Side-chain substitutions in a minibinder against a TetR-family C-terminal domain

The binder covers a surface of helices and loops, with both nonpolar and charged side chains, on a clostridial protein containing a Firmicutes-type TetR regulator C-terminal domain. The binder has 89 residues and makes most of its contacts through the second of its four helices. All structures and binding outcomes below are computed, and none is measured.

Target sequence: MGKNLKFVNEKHEKNYISLINKFVSKINKDIDVVLKLISIDEVYNIAKEYIKGTTIEFKELLNDSRMTNTALFIGELAYSFLIKKFAVKSISSTRNLDTDTRNFIINLLDSYATLDKQKISCA

Starting binder sequence: MSEEEEEEKLIEELNKDKKLAKFVEAVLLEAVDLLEGKGNAEKKLEENKKRLVKEFPDLSKEKLDRIFKFLDKKYDEIKKEVEEDFKKQ

The two are predicted to dock like this:
Amino acid sequence: MGKNLKFVNEKHEKNYISLINKFVSKINKDIDVVLKLISIDEVYNIAKEYIKGTTIEFKELLNDSRMTNTALFIGELAYSFLIKKFAVKSISSTRNLDTDTRNFIINLLDSYATLDKQKISCA
Amino acid sequence: MSEEEEEEKLIEELNKDKKLAKFVEAVLLEAVDLLEGKGNAEKKLEENKKRLVKEFPDLSKEKLDRIFKFLDKKYDEIKKEVEEDFKKQ
Repeated sequence: MGKNLKFVNEKHEKNYISLINKFVSKINKDIDVVLKLISIDEVYNIAKEYIKGTTIEFKELLNDSRMTNTALFIGELAYSFLIKKFAVKSISSTRNLDTDTRNFIINLLDSYATLDKQKISCA
Repeated sequence: MSEEEEEEKLIEELNKDKKLAKFVEAVLLEAVDLLEGKGNAEKKLEENKKRLVKEFPDLSKEKLDRIFKFLDKKYDEIKKEVEEDFKKQ
């Protein structure tokens, strides 16, 4: 029985389900985390326009003028799973995250970082 | 070497280890949450430092110390920003 990550809300979960259905053939741990992040409603309303097949046009998304500071932080964090980049260099920009969204992100990052370190018997 | 240069070098090393980087990022985000709610952020930071040692046992003592110093510095920056905001209200 694996841990189920609580989504921020029902809308977030519905957004994620919409995305995961499109990416089934390409899914891995990194892609799954990306989809969980960009499905957060504040990002998703813009990000859905930048999904082409199983590709997310991150550079165009992150330059979209409709992106709030919160959406940009989440989008850059998601992109960091696809490129080798530490995403939380500036803490000040994250102070306006609401509690539920911040807790979702904290738990997502912690789980990603530590889940495979649980004693998997094949290792 | 300046503090900025030391930080940039550590970040370059974190870029090479995605799981370590995401653990460190989670710790920093949690610190923001805790410091804005006042209270137990320092205790939780120490708990997370212990978790870092446990979850990443292959880290050298030198690298671990550099990560701790980085976390302490960032924690202090967040704390000062939060305290300044409350004093302005």

Each step modifies the running best, initially the starting binder, and is compared with it. Substitutions are always in the binder, and target residues are identified as such.

Step 1. E55L replaces a helix 3 glutamate that rests against target T114. Swap it in and the binder is predicted to bind more strongly. Leucine keeps that contact and reaches target K117, to which its backbone also hydrogen-bonds. This edge of the site probably suits an uncharged residue. E55L is carried forward.

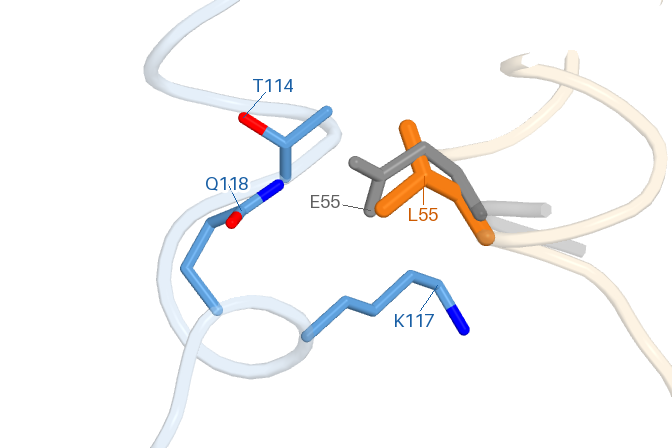
E55L beside target T114, K117 and Q118, with the old side chain gray, the new one orange and target residues blue. Only one of the repeated predictions is pictured each time, with dashes for its possible hydrogen bonds; the discussion ignores those that don't recur across predictions.

Step 2. E25A+D33E alters helix 2, where E25 lies along target F86, A87 and V88, hydrogen-bonding to the A87 backbone, and D33 forms a salt bridge with target R102. When the pair is modeled, the complex is greatly destabilized. No reliable binding arrangement emerges. Alanine cannot hydrogen-bond through its side chain, a plausible cause, although the two substitutions are not separated.

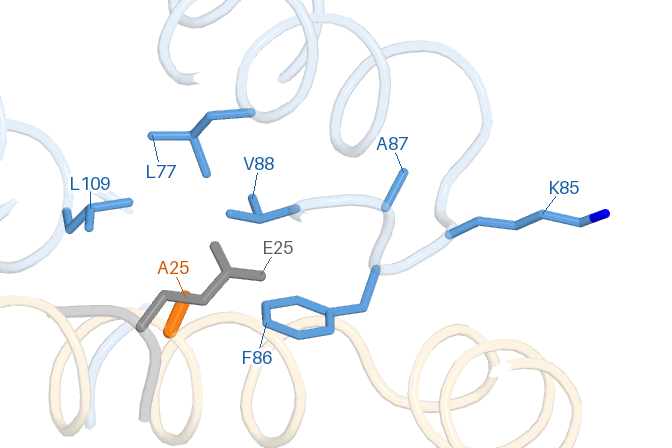
E25A with target L77, K85, F86, A87, V88 and L109.

Step 3. K18E+D33R reverses two charges in helix 2. K18 pairs with target D30 and contacts target F81 and Y112, while D33 pairs with target R102. With both substitutions, predicted binding comes out about equal to the running best. E18 sits near the like charge of target D30 but gains a salt bridge to target K84 and a hydrogen bond to Y112. R33 hydrogen-bonds to target N103. New partners may offset the lost ones, and the running best is unchanged.

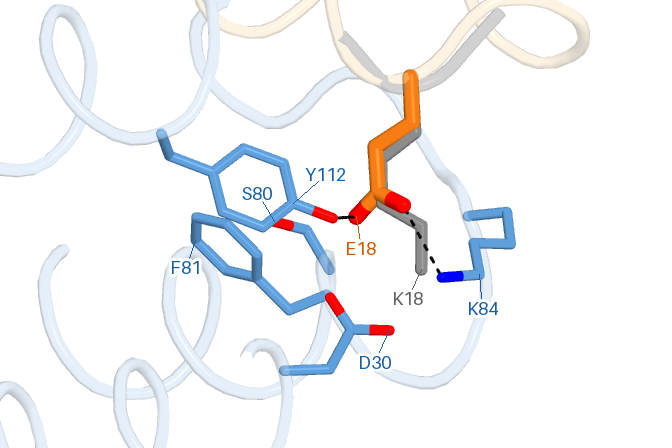
K18E with target D30, S80, F81, K84 and Y112.

Step 4. L55A+F70Y+K74R changes the leucine beside target T114 and K117 and two helix 4 residues: F70, against target F86, and K74, which grazes target K89. For this variant, predicted affinity stays level. A55 retains only the backbone hydrogen bond, Y70 still meets target F86, and R74 contacts target I91 and bonds to the K89 backbone. Either leucine's bulk matters little or the other changes compensate. None is kept.

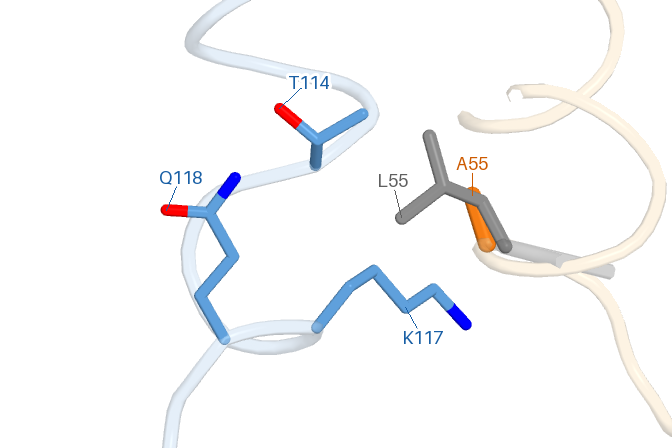
L55A with target T114, K117 and Q118.

Step 5. K19N replaces a helix 2 lysine that touches target A113 and pairs with target D116, but also lies near the positive target K29. Swap it in and the model gives a weaker binder. Asparagine keeps the A113 contact and hydrogen-bonds to target K29. In this background, that bond seems not to repay the lost salt bridge, and the substitution is set aside.

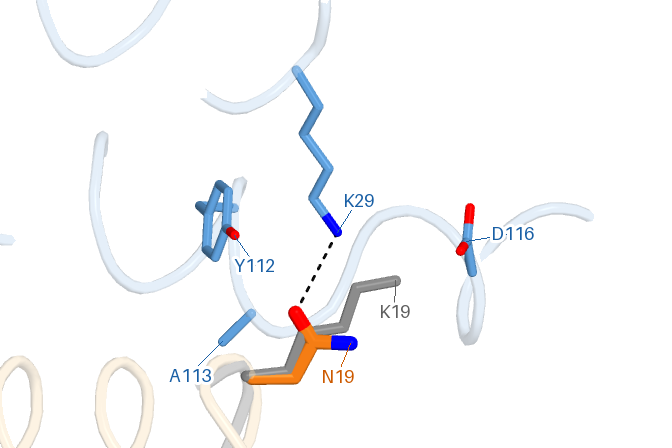
K19N with target K29, Y112, A113 and D116.

Step 6. A26W+D33E enlarges the helix 2 alanine facing target L109 and D110 and lengthens the aspartate paired with target R102. When it is modeled, the complex is strongly destabilized. W26 adds contact and a hydrogen bond with target I106, and E33 keeps the salt bridge, but the binder's contacts from K19 to target A113 and from L55 to the target K117 backbone disappear. Tryptophan may wedge the helix away from the surface, though D33E could share the responsibility.

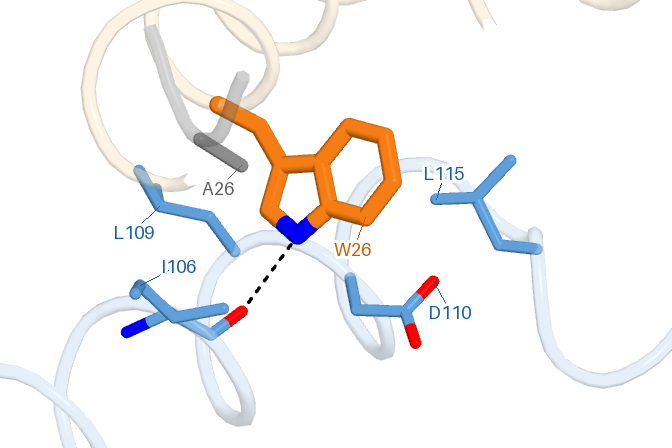
A26W with target I106, L109, D110 and L115.

Step 7. E81F replaces a helix 4 glutamate that forms a salt bridge with target R95. With E81F, predicted binding comes out far weaker than for the running best. The ring lies against target S92 and cannot pair with the arginine. A bulky nonpolar group probably fits this polar patch poorly.

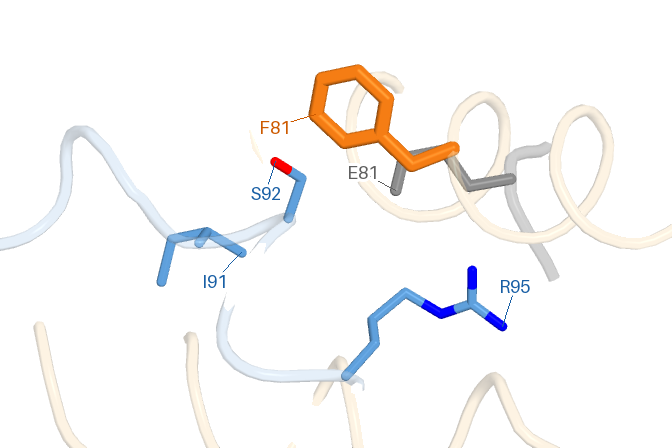
E81F with target I91, S92 and R95.

Step 8. K22V+V82Q changes K22 in helix 2, which hydrogen-bonds to target S80 and lies along target F81, L109 and Y112, and V82 in helix 4, which brushes target R95. For this variant, predicted affinity falls sharply. V22 keeps the nonpolar contacts but not the hydrogen bond, and binder L14, V24 and E25 lose interactions with the target's F86–A87 loop. Q82 remains peripheral, so losing lysine's reach and polar tip is the likelier, though unproven, cause.

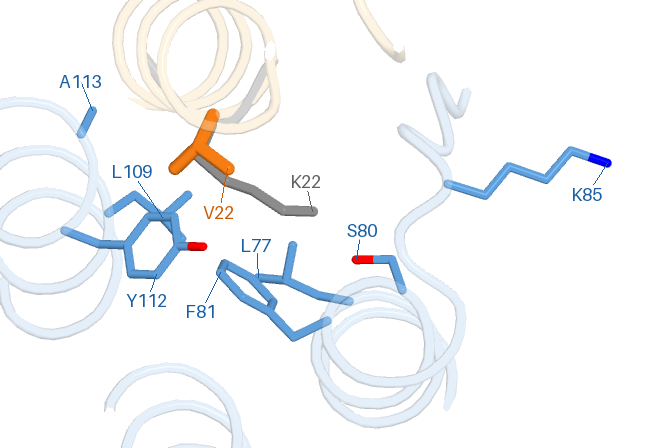
K22V with target L77, S80, F81, K85, L109, Y112 and A113.

Step 9. K18Q+E25A+L29F alters three helix 2 residues: K18 by target D30, F81 and Y112, E25 on the target's F86–V88 loop, and L29 among target F73, T94 and I106. Swap in all three and the predicted result is a much weaker binder. The model cannot place it with confidence. E25A recurs from step 2, which casts suspicion on it without isolating it.

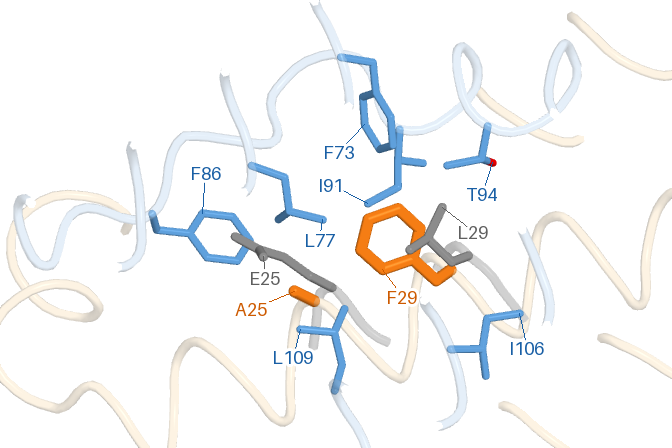
L29F and E25A with target F73, L77, F86, I91, T94, I106 and L109.

Step 10. L29E puts an acid in place of the leucine lying among target F73, T94 and I106. When L29E is modeled, the complex is severely destabilized. Its geometry becomes too uncertain to assign contacts. The likely reason is the cost of taking a charged group out of water into a largely nonpolar pocket.

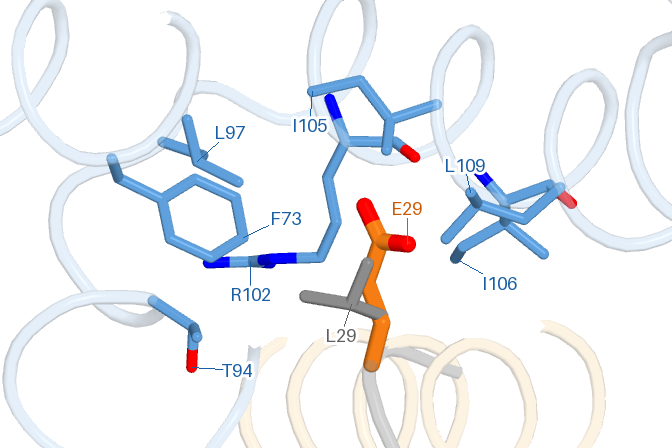
L29E overlaid on the earlier design's pose, with target F73, T94, L97, R102, I105, I106 and L109.

Step 11. L55F enlarges the leucine that contacts target T114 and K117. With L55F, computed binding is about the same as for the running best. The ring preserves those contacts and extends to target Q118, suggesting that this edge has room for bulk but does not reward it. Binder E81 also loses its salt bridge to target R95, so that loss alone may not explain step 7. Leucine stays.

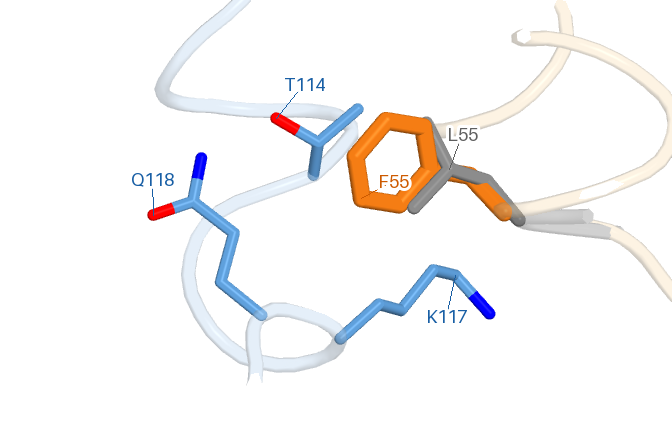
L55F with target T114, K117 and Q118.

Step 12. K19R+L29F+E36D changes three helix 2 residues: K19 by target A113 and D116, L29 in the nonpolar pocket, and E36, paired with target R95 and R102. For this variant, predicted affinity drops steeply. R19 bonds to the target A113 backbone but no longer pairs with D116, while D36 keeps its salt bridges. F29 additionally touches target I91, I105 and L109. The ring may overfill the pocket, consistent with step 9, but it is never tested alone.

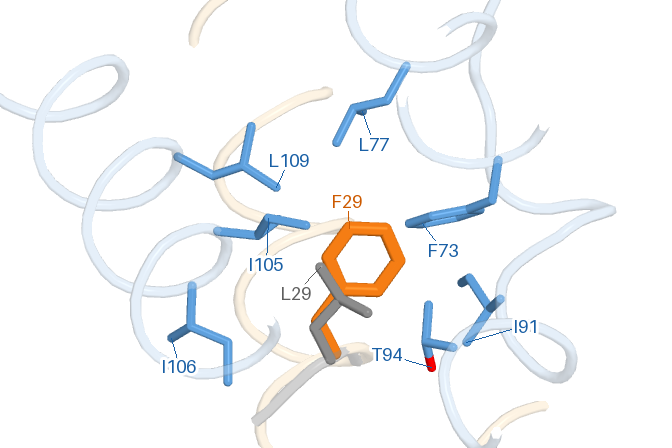
L29F with target F73, L77, I91, T94, I105, I106 and L109.

Step 13. K18M+K19N removes adjacent lysines that pair with target D30 and D116, respectively. Swap in both and the binder ends up stronger in the prediction. M18 lies against target K84, K85 and Y112, N19 hydrogen-bonds to target K29, and binder K22 gains a bond to the target K85 backbone. Since K19N alone was unfavorable, K18M makes the difference, at least alongside asparagine. Methionine may nestle against the hydrocarbon stems of the target's lysines without repelling their charges. Both substitutions are carried forward.

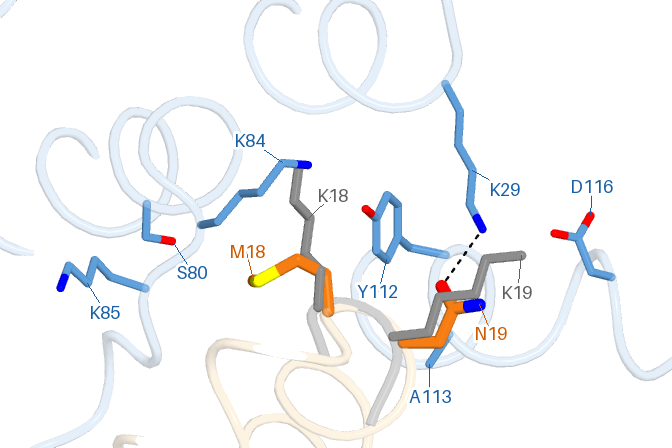
K18M and K19N with target K29, S80, K84, K85, Y112, A113 and D116.

Step 14. E30S+G37N+K63L changes E30, which contacts target I106 from helix 2, and G37 and K63, which have no persistent target contact. When the set is modeled, the complex is stabilized. S30 only skims target I106, N37 lightly meets target T99 and R102, and L63 stays off the interface. Binder D33 gains contact with I106, while binder E36 loses its salt bridge to R102. These shifts do not clearly explain the gain, and all three substitutions are carried forward together.

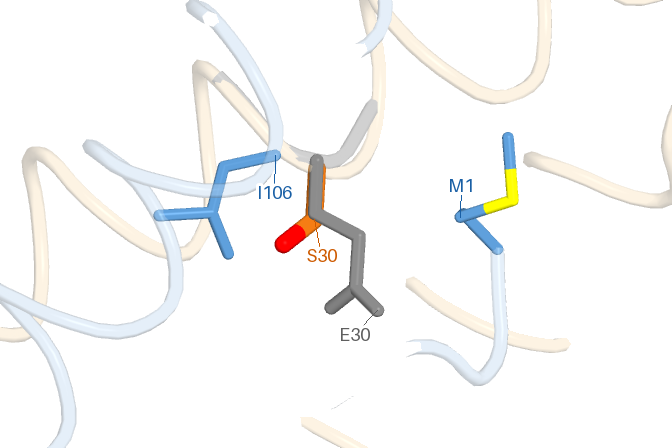
E30S with target M1 and I106.

Step 15. A21S+E25A+D33S alters helix 2 at A21, which grazes target F86, at E25 on the same target loop, and at D33, against target R102 and I106. With these substitutions, predicted binding comes out much weaker than for the running best. No dependable complex is obtained. Every variant containing E25A behaves this way, pointing to the glutamate as an anchor, although the other changes may contribute.

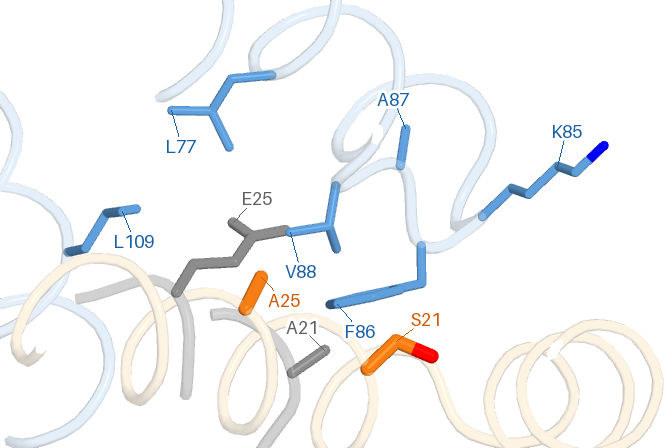
E25A and A21S with target L77, K85, F86, A87, V88 and L109.

Step 16. R51K exchanges the helix 3 arginine that forms a salt bridge with target D110. For the R51K variant, predicted affinity holds level. Lysine forms the same bridge, so either positive side chain appears adequate. Arginine is retained.

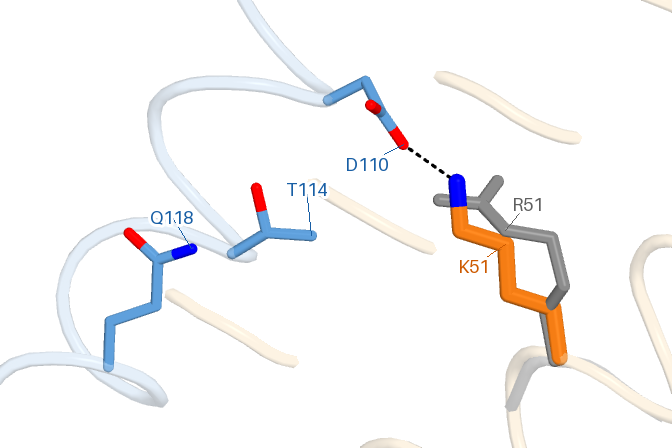
R51K with target D110, T114 and Q118.

The best design overall is that of step 14, carrying K18M+K19N+E30S+G37N+E55L+K63L. It has a confidently modeled interface and is predicted to bind far better than the starting binder.

Final binder sequence: MSEEEEEEKLIEELNKDMNLAKFVEAVLLSAVDLLENKGNAEKKLEENKKRLVKLFPDLSKELLDRIFKFLDKKYDEIKKEVEEDFKKQ

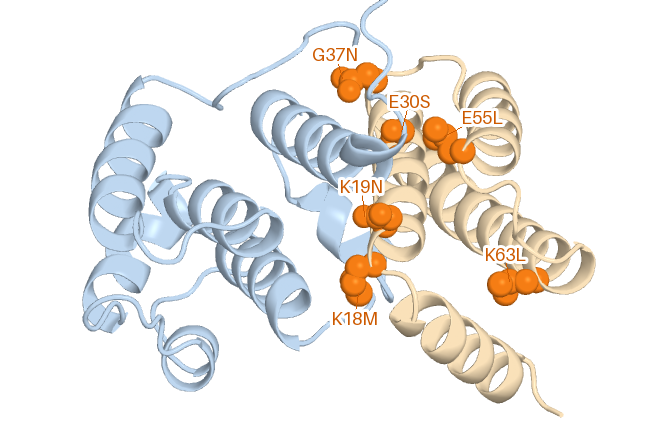
The final complex, with the target pale blue, the binder pale orange and side chains that differ from the start as orange spheres.

The predictions favor a binder that lays helix 2 across the site, with leucine at 29 against target T94 and I106 and glutamate at 81 beside target S92 and R95. Single substitutions support both choices. Evidence from combined substitutions also favors glutamate at 25 on the target's F86–V88 loop, lysine at 22 reaching target S80, and a small residue at 26 facing target L109. Toward the edges, the models favor methionine at 18 together with asparagine at 19, an uncharged residue such as leucine at 55, and either arginine or lysine at 51 opposite target D110. They disfavor an acid at 29, phenylalanine at 81 and, less certainly, aromatic bulk at 26 or 29 and shortened side chains at 22 or 25.